# Side-chain replacements in a minibinder against a fatty acid kinase subunit A-like domain

The surface covered by the binder comprised a largely hydrophobic helix, an exposed strand edge and a neighbouring sheet bearing acidic side chains. It belonged to the fatty acid kinase subunit A-like C-terminal domain-containing protein of Calditerricola satsumensis, and the 80-residue minibinder met it mainly with its first helix and first two strands. All structures and binding effects described here were predicted by computation, and none was measured.

Target sequence: MLAAQQAATLVDVPTVVVATRSIPQGLAAMVAFDPDRSLDENRTAMLDAAAAVKTGLVTTAVRDSVSGGVAIRQGDYLGIAEGAIVAAGSELLSIVRRLMEALIDPDASLVTVLAGAGVDDQTVEDVVSAIAAAWPELEVEAHRGGQPVYSFIFSVE

Starting binder sequence: RKKAKRELRRKLLEMLLKAKEELGFDDDDIEFIFIISPKEGKLKIRFVITRRGDNNRKEKIEFEVERGEDDDYDFTITIN

Computed backbone of the complex, before any changes:
Amino acid sequence: MLAAQQAATLVDVPTVVVATRSIPQGLAAMVAFDPDRSLDENRTAMLDAAAAVKTGLVTTAVRDSVSGGVAIRQGDYLGIAEGAIVAAGSELLSIVRRLMEALIDPDASLVTVLAGAGVDDQTVEDVVSAIAAAWPELEVEAHRGGQPVYSFIFSVE
Amino acid sequence: RKKAKRELRRKLLEMLLKAKEELGFDDDDIEFIFIISPKEGKLKIRFVITRRGDNNRKEKIEFEVERGEDDDYDFTITIN
């Protein structure tokens, strides 16, 4: 008898795979798990929770370019909501504001901020404070994400 | 209950970010696999962080998360 209890469990273990372009989507799936629900209800709830997370990115332009008819200068901040550029410009807090306006809906309760490797603590604090001031009903959590390309990764849920 | 879930999320996020840094994963290498199993009257979640498209277990971190006694969360970390 192979570790029959574990082998049978392993062969038939329900698996939920969350496609993750960001850690917050995986976290939303994990938090949605409820031991009082059936396995099938949990699969649905976890996938739905991950899909409901909206993702925003801030990066800096490395070249002059044009996107969607908007001139982009090297060094500009780019705000990207769900894969589409929604803001470009030289003022970080303005870009963050416009990005958050695109991501936050009336049901939102939490914004997660992941700071990139090159972003100093004061800048992180400024971004967090600006979001909290503009949306005082939301919780805002900030962490060092360490990512090398994106100055900020935001999630809204 | 909502506050407890927020605390769980925060703890898990911190653990995942630390593991990502320690293993040198970048954001597009990560895949979450959740394994939910009934065991001894409980439901248990395991999740595995792996490089996408890589089955080498040397590049995996496994977390085991279950609710502890009453109102605590217990974590088991295995790094291979």
């Amino acid at each position: 008898m192979l570790a029959a209890q574990q082998a049978a469990t392993l062969v038939d273990v329900p698996t939920v795979v969350v496609a993750t372009r960001s850690i917050p989507q995986g976290l939303a799936a994990m938090v949605a798990f409820d031991p009082d629900r059936s396995l099938d209800e949990n699969r649905t709830a976890m996938l739905d929770a991950a899909a409901a997370v909206k993702t925003g990115l801030v990066t800096t332009a490395v070249r002059d370019s044009v996107s969607g008819g908007v001139a982009i200068r090297q060094g500009d901040y780019l705000g990207i909501a769900e894969g589409a550029i929604v803001a470009a410009g030289s003022e970080l807090l303005s870009i963050v504001r416009r990005l958050m306006e695109a991501l936050i809906d009336p049901d939102a309760s939490l914004v997660t901020v992941l700071a990139g490797a090159g972003v100093d603590d004061q800048t992180v604090e400024d971004v967090v404070s600006a979001i909290a001031a503009a949306w005082p009903e939301l919780e805002v959590e900030a962490h060092r994400g360490g990512q090398p390309v994106y100055s900020f990764i935001f999630s809204v849920e | 209950r909502k506050k407890a879930k927020r605390e769980l999320r925060r703890k898990l996020l911190e653990m995942l970010l630390k593991a990502k840094e320690e293993l040198g994963f970048d954001d597009d290498d990560i895949e979450f696999i959740f394994i939910i199993s009934p065991k001894e009257g409980k439901l248990k979640i395991r999740f595995v962080i792996t490089r996408r498209g890589d089955n080498n277990r040397k590049e995996k971190i496994e977390f085991e998360v279950e609710r502890g006694e009453d109102d605590d969360y217990d974590f088991t970390i295995t790094i291979n």

Each trial made replacements in the binder and was compared with the parent sequence, the best design up to that point.

## 1. I33→V

Binder I33, in the first strand, only grazed target T15 and V16. With I33→V, binding was expected to stay level with the parent sequence, which was retained. The valine rested against target A4, and the missing methyl group apparently mattered little at so marginal a contact.

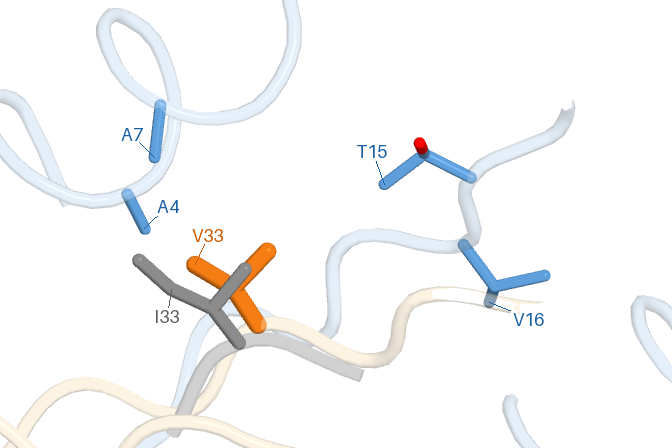
I33→V near target A4, T15 and V16, with the old side chain gray, the new one orange and target residues blue. In every panel, a dashed line is a polar contact in that particular model; a bond that most other predictions lack is treated as absent in the text.

## 2. L16→F

Binder L16, in the first helix, lay against target I23 and L27. L16→F was predicted to be on par with the parent sequence and was not kept. The ring touched only I23, suggesting that extra bulk bought no useful packing.

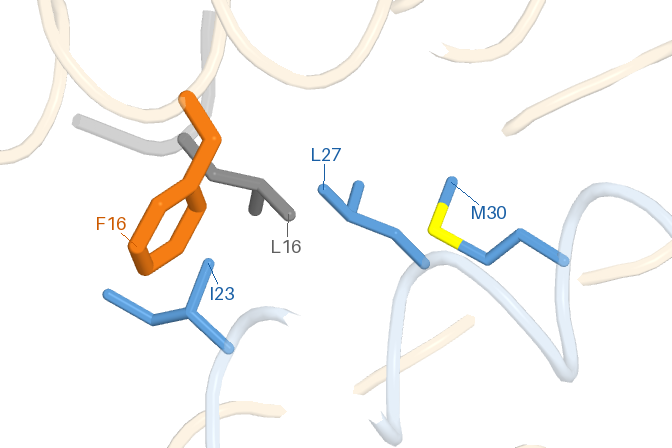
L16→F with target I23, L27 and M30.

## 3. D27→V/F34→L/I45→L

Binder loop residue D27 skirted target Q147 and I153. In the strands, F34 paired with the backbone of target V16 and packed among V16, V18, G26, A29, M30 and M46, while I45 touched target F33. The combination was a predicted winner and became the parent sequence.

The new valine met target I23, G145 and Q147, the leucine at 34 paired with target V17 and V18, and that at 45 added target M30. Greater hydrophobic coverage and adjusted strand pairing may have helped, though no replacement was isolated.

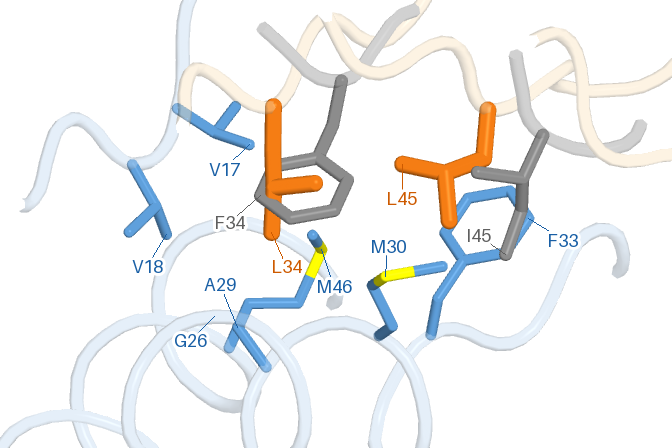
F34→L/I45→L with target V17, V18, M30, F33 and M46.

## 4. R6→I/E31→M/S37→A

Binder helix residue R6 hydrogen-bonded to target S109, touched L110 and formed a salt bridge with E139. In the first strand, E31 and S37 had only glancing contacts, near target T20 and P14 respectively. The modelled grip loosened, and the variant was discarded.

Isoleucine gave up the arginine's bonds. Methionine and alanine made backbone hydrogen bonds to target T20 and P14, but binder F32 lost its hold on T20. Either loss could have contributed.

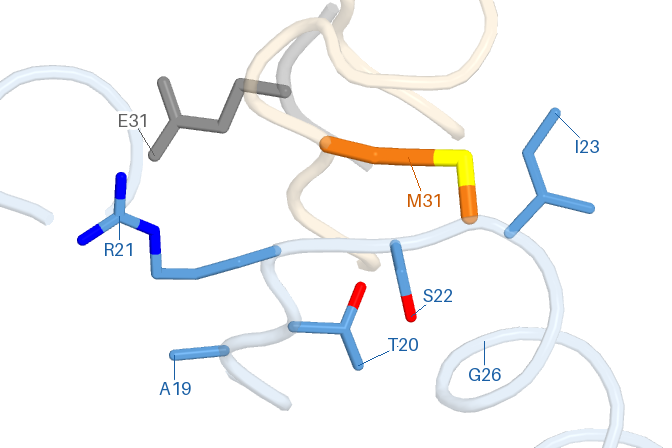
E31→M with target T20, R21 and I23.

## 5. I36→V

Binder I36, in the first strand, paired with target T15 and packed against V17, F33, L39, N42 and M46. After I36→V, expected binding was unchanged, so the parent sequence stood. Valine kept all these contacts except N42, so a smaller branched side chain seemed sufficient.

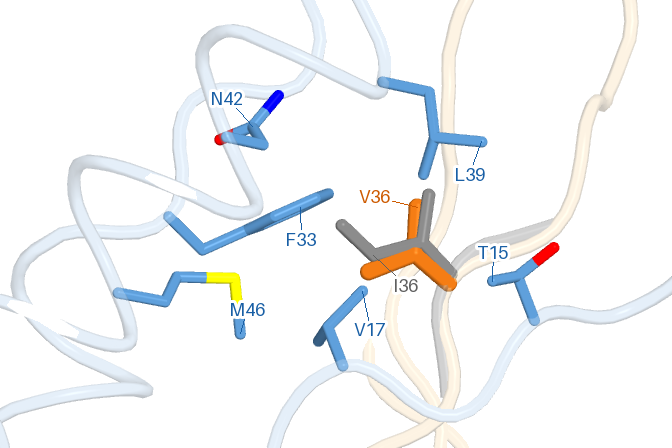
I36→V with target T15, F33, L39, N42 and M46.

## 6. K2→E/L16→T/R52→T

Binder K2 brushed target S109, L16 rested on target L27, and loop residue R52 lay near the like charge of target R21. The variant was predicted to be a poorer binder and was dropped.

Positions 2 and 52 made no stable contact, threonine 16 shifted to target I23, and binder V27 lost target I23 and G145. Thinner hydrophobic packing may have outweighed any relief of repulsion.

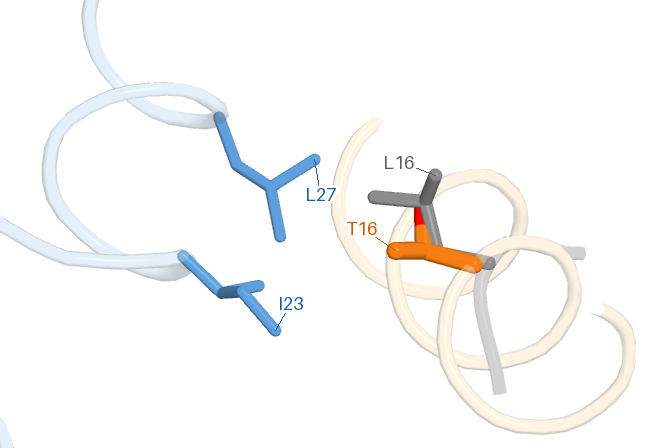
L16→T with target I23 and L27.

## 7. L17→M/D28→N/S37→N

Binder helix residue L17 touched target H143, loop residue D28 lay on target Q147 and Y150, and S37 was just within reach of target P14. This set was a predicted loser and was not retained.

Methionine added target I23, asparagine 28 kept only Y150, and asparagine 37 remained peripheral. Binder R10 also lost its salt bridge to target E141, but the contacts identified no single cause.

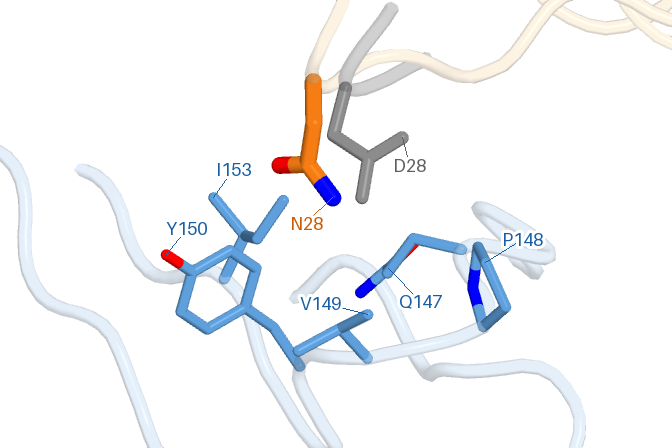
D28→N with target Q147 and Y150.

## 8. K5→F/F32→D/R52→T

Binder helix residue K5 lay on target V31, and R52 near target R21. In the first strand, F32 paired with target T20 and packed on T20, G26 and M30. The computed grip weakened, leaving the parent sequence in place.

Phenylalanine 5 kept V31 and threonine 52 made no lasting contact. Aspartate scarcely reached the target, and binder L34 lost its backbone pairing. A charge beside this nonpolar patch plausibly unsettled the strand, although it was not tested alone.

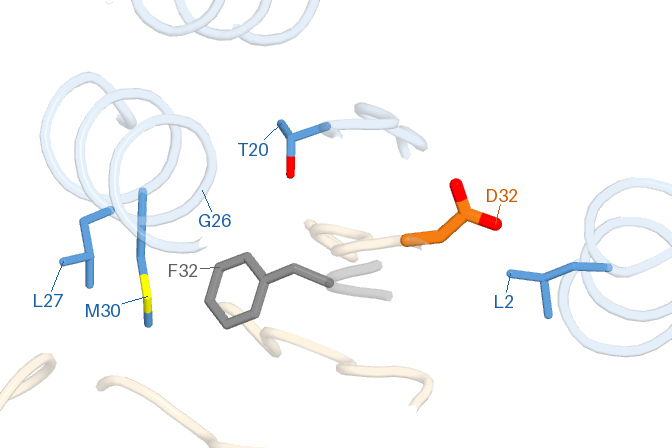
F32→D with target T20, G26 and M30.

## 9. R6→K/L8→F/R9→Y

In the binder helix, R6 engaged target S109, L110 and E139, and L8 touched target V31. R9 packed on target L27, V31 and L110, hydrogen-bonded to T112 and formed salt bridges with E141 and E157. Binding was expected to fall sharply, and the variant was rejected.

Lysine kept only the E139 bridge, and phenylalanine still touched V31. Tyrosine preserved the packing but none of the polar bonds, probably leaving the target's glutamates poorly compensated.

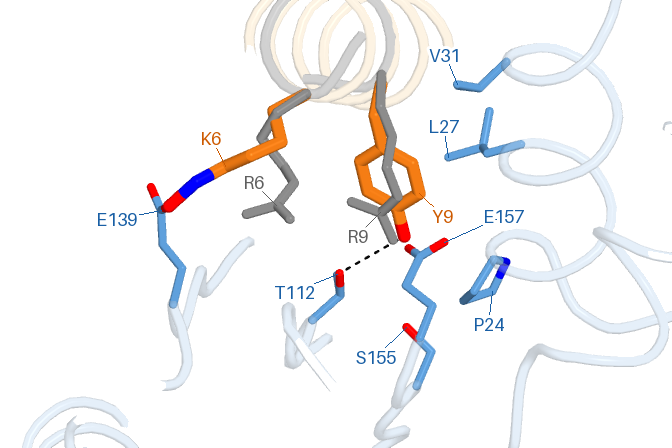
R6→K/R9→Y with target T112, E139 and E157.

## 10. L8→M/R10→E/L17→H

Along the binder helix, L8 touched target V31, R10 formed salt bridges with target E139 and E141, and L17 met target H143. The variant was predicted to bind far more poorly and was abandoned. No reliable binding arrangement emerged, so new contacts could not be assigned. Repulsion between glutamate 10 and the acidic patch was a plausible but unproven cause.

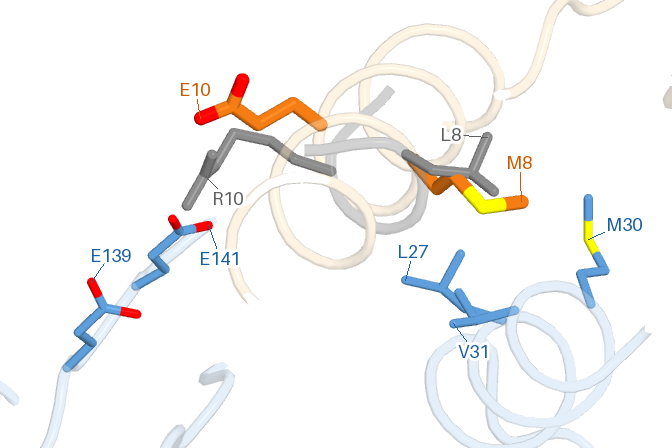
L8→M/R10→E with target V31, E139 and E141.

## 11. F32→V

Binder F32 paired with the backbone of target T20 and lay against T20, G26 and M30. F32→V proved a winner in the prediction and became the parent sequence.

Valine kept the pairing, gained a further hydrogen bond from its backbone to T20, and packed on target S22, I23 and G26. A compact, uncharged side chain that favours strands probably allowed a closer fit.

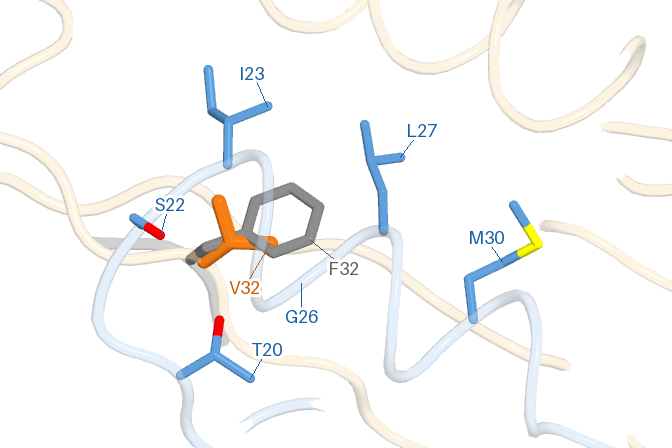
F32→V with target T20, S22, I23 and G26.

## 12. K5→P/L17→A/I36→K

Binder K5 packed on target V31 and hydrogen-bonded to its backbone, while L17 touched target H143. Binder I36 paired with target V16 and nestled among V16, F33, L39 and M46. The predicted grip loosened greatly, and the variant was discarded.

The binder shifted position. Proline and alanine hardly reached the target, and lysine made only a backbone pairing with target P14. Lost packing at all the replaced sites, and a charge at a hydrophobic pocket, may have acted together.

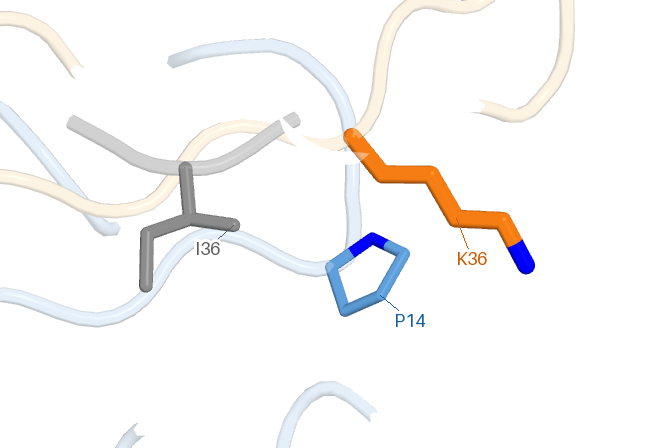
I36→K with target P14, the old binder laid onto the new pose.

## 13. L34→F/P38→E/I77→V

Binder L34 paired with target V18 and packed on G26, A29, M30 and M46. P38 touched target P14, while I77 had no stable target contact. Binding was expected to remain level, and the parent sequence was kept.

Phenylalanine added packing on target V18 and T20, glutamate paired with P14 and touched target L39, and valine stayed clear. Position 34 thus appeared to accept either hydrophobic residue.

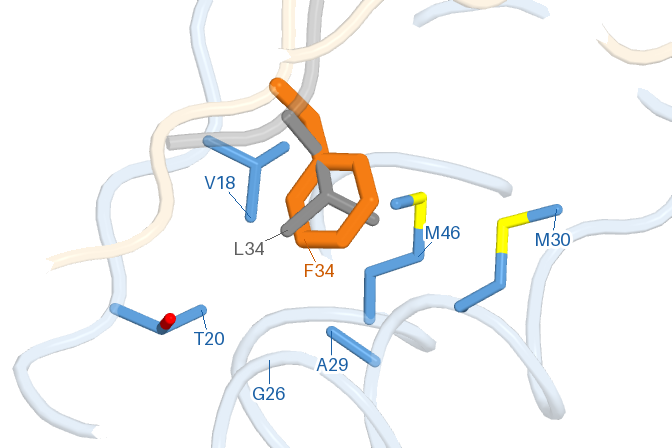
L34→F with target V18, T20, M30 and M46.

## 14. R67→I

Binder R67, in the third strand, lay on target P35 and formed a salt bridge with D36. R67→I was predicted to be a far poorer binder and was rejected. Isoleucine made no lasting contact, suggesting that this acidic loop required arginine's reach and charge.

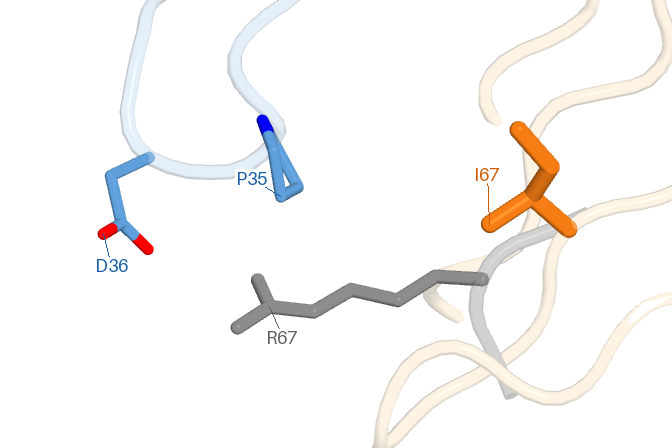
R67→I with target P35 and D36.

## 15. K5→V/R6→K/R52→D

Binder K5 and R52 hydrogen-bonded to the backbones of target V31 and R21 respectively, while R6 touched target L110 and bridged to E139. The set was a heavy predicted loser and was dropped.

Valine kept only packing on V31, lysine scarcely reached E139, and aspartate lost contact despite complementing the charge of R21. The combined loss of polar bonds may have been responsible.

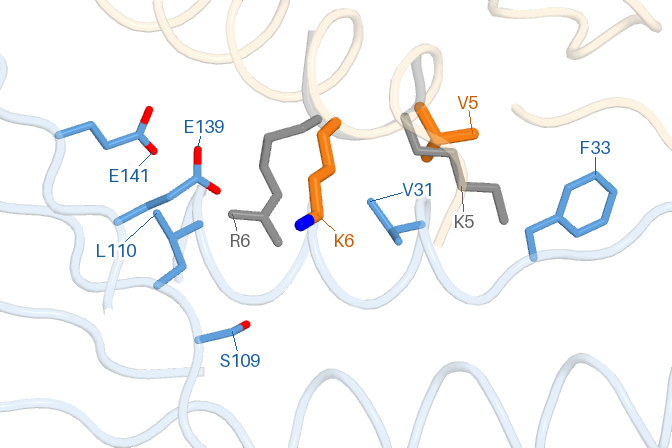
K5→V/R6→K with target V31 and E139.

## 16. E14→P

Binder E14, in the first helix, rested against target H143. E14→P tightened the modelled grip and was carried forward as the parent sequence.

Proline still touched H143, while binder L12, L43 and F47 gained target L27, L39 and G26 respectively. Removing a negative charge near the acidic patch may have helped, but the contacts did not clearly explain a gain from a residue that usually disrupts helices.

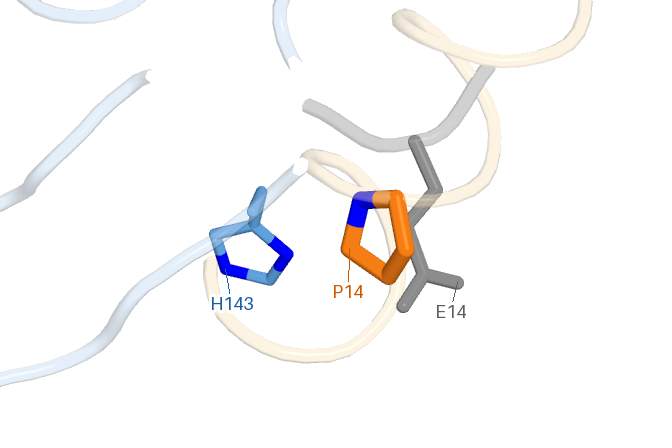
E14→P with target H143.

## 17. R9→H

Binder R9 touched target L27, hydrogen-bonded to T112 and bridged to E141 and E157. With R9→H, binding was expected to decrease, and the parent sequence stood. Histidine packed on target L27 and L110 but, like tyrosine earlier, lost the polar bonds. Being shorter and mostly neutral, it probably could not serve the glutamates.

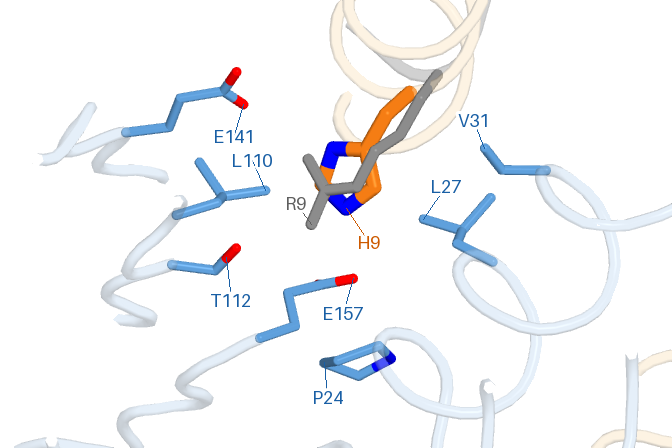
R9→H with target L27, T112, E141 and E157.

## 18. R6→H

Binder R6 formed a salt bridge with target E139. R6→H was predicted to match the parent sequence and was not adopted. Histidine made no stable contact, while binder K42 gained a bridge to target D36. The arginine seemed dispensable here, perhaps because binder R10 also engaged E139 in the parent sequence, so earlier losses involving position 6 could not be assigned to it alone.

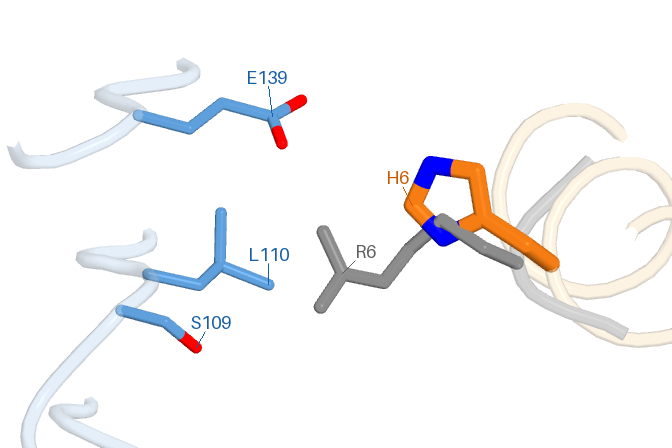
R6→H with target S109, L110 and E139.

## The final design and the target's preferences

The best design carried E14→P/D27→V/F32→V/F34→L/I45→L. It was predicted to bind far better than the starting design, with a confidently modelled interface.

Final binder sequence: RKKAKRELRRKLLPMLLKAKEELGFDVDDIEVILIISPKEGKLKLRFVITRRGDNNRKEKIEFEVERGEDDDYDFTITIN

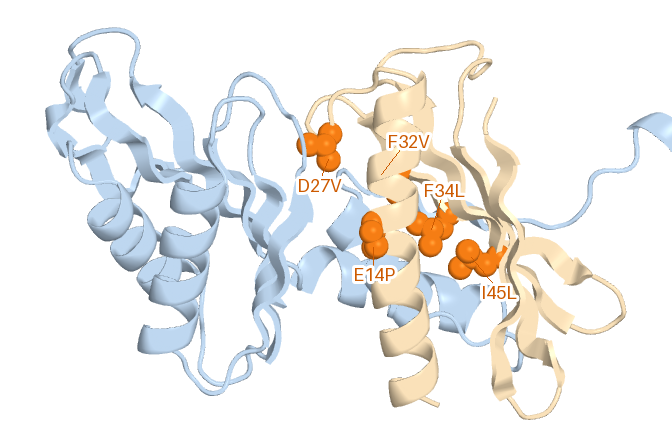
The final complex, with the target pale blue, the binder pale orange and side chains that differ from the start as orange spheres.

The predictions favoured a binder strand paired with target V16, V18 and T20, carrying valine at 32, leucine or phenylalanine at 34, and isoleucine or valine at 36. Hydrophobic binder residues 8, 12, 13, 16, 43, 45 and 47 covered the surface around target I23, L27, M30 and F33.

At the margins, the models favoured arginine at binder position 9, facing target E141 and E157, and at 67, facing target D34 and D36. They also preferred proline to glutamate at binder position 14, whereas 6 and 33 tolerated the replacements tested alone. They argued against exchanging arginine 9 or 67 for a neutral residue and, less certainly because the evidence came from combined replacements, against a charge at binder position 32 or 36 or an acidic residue at 10.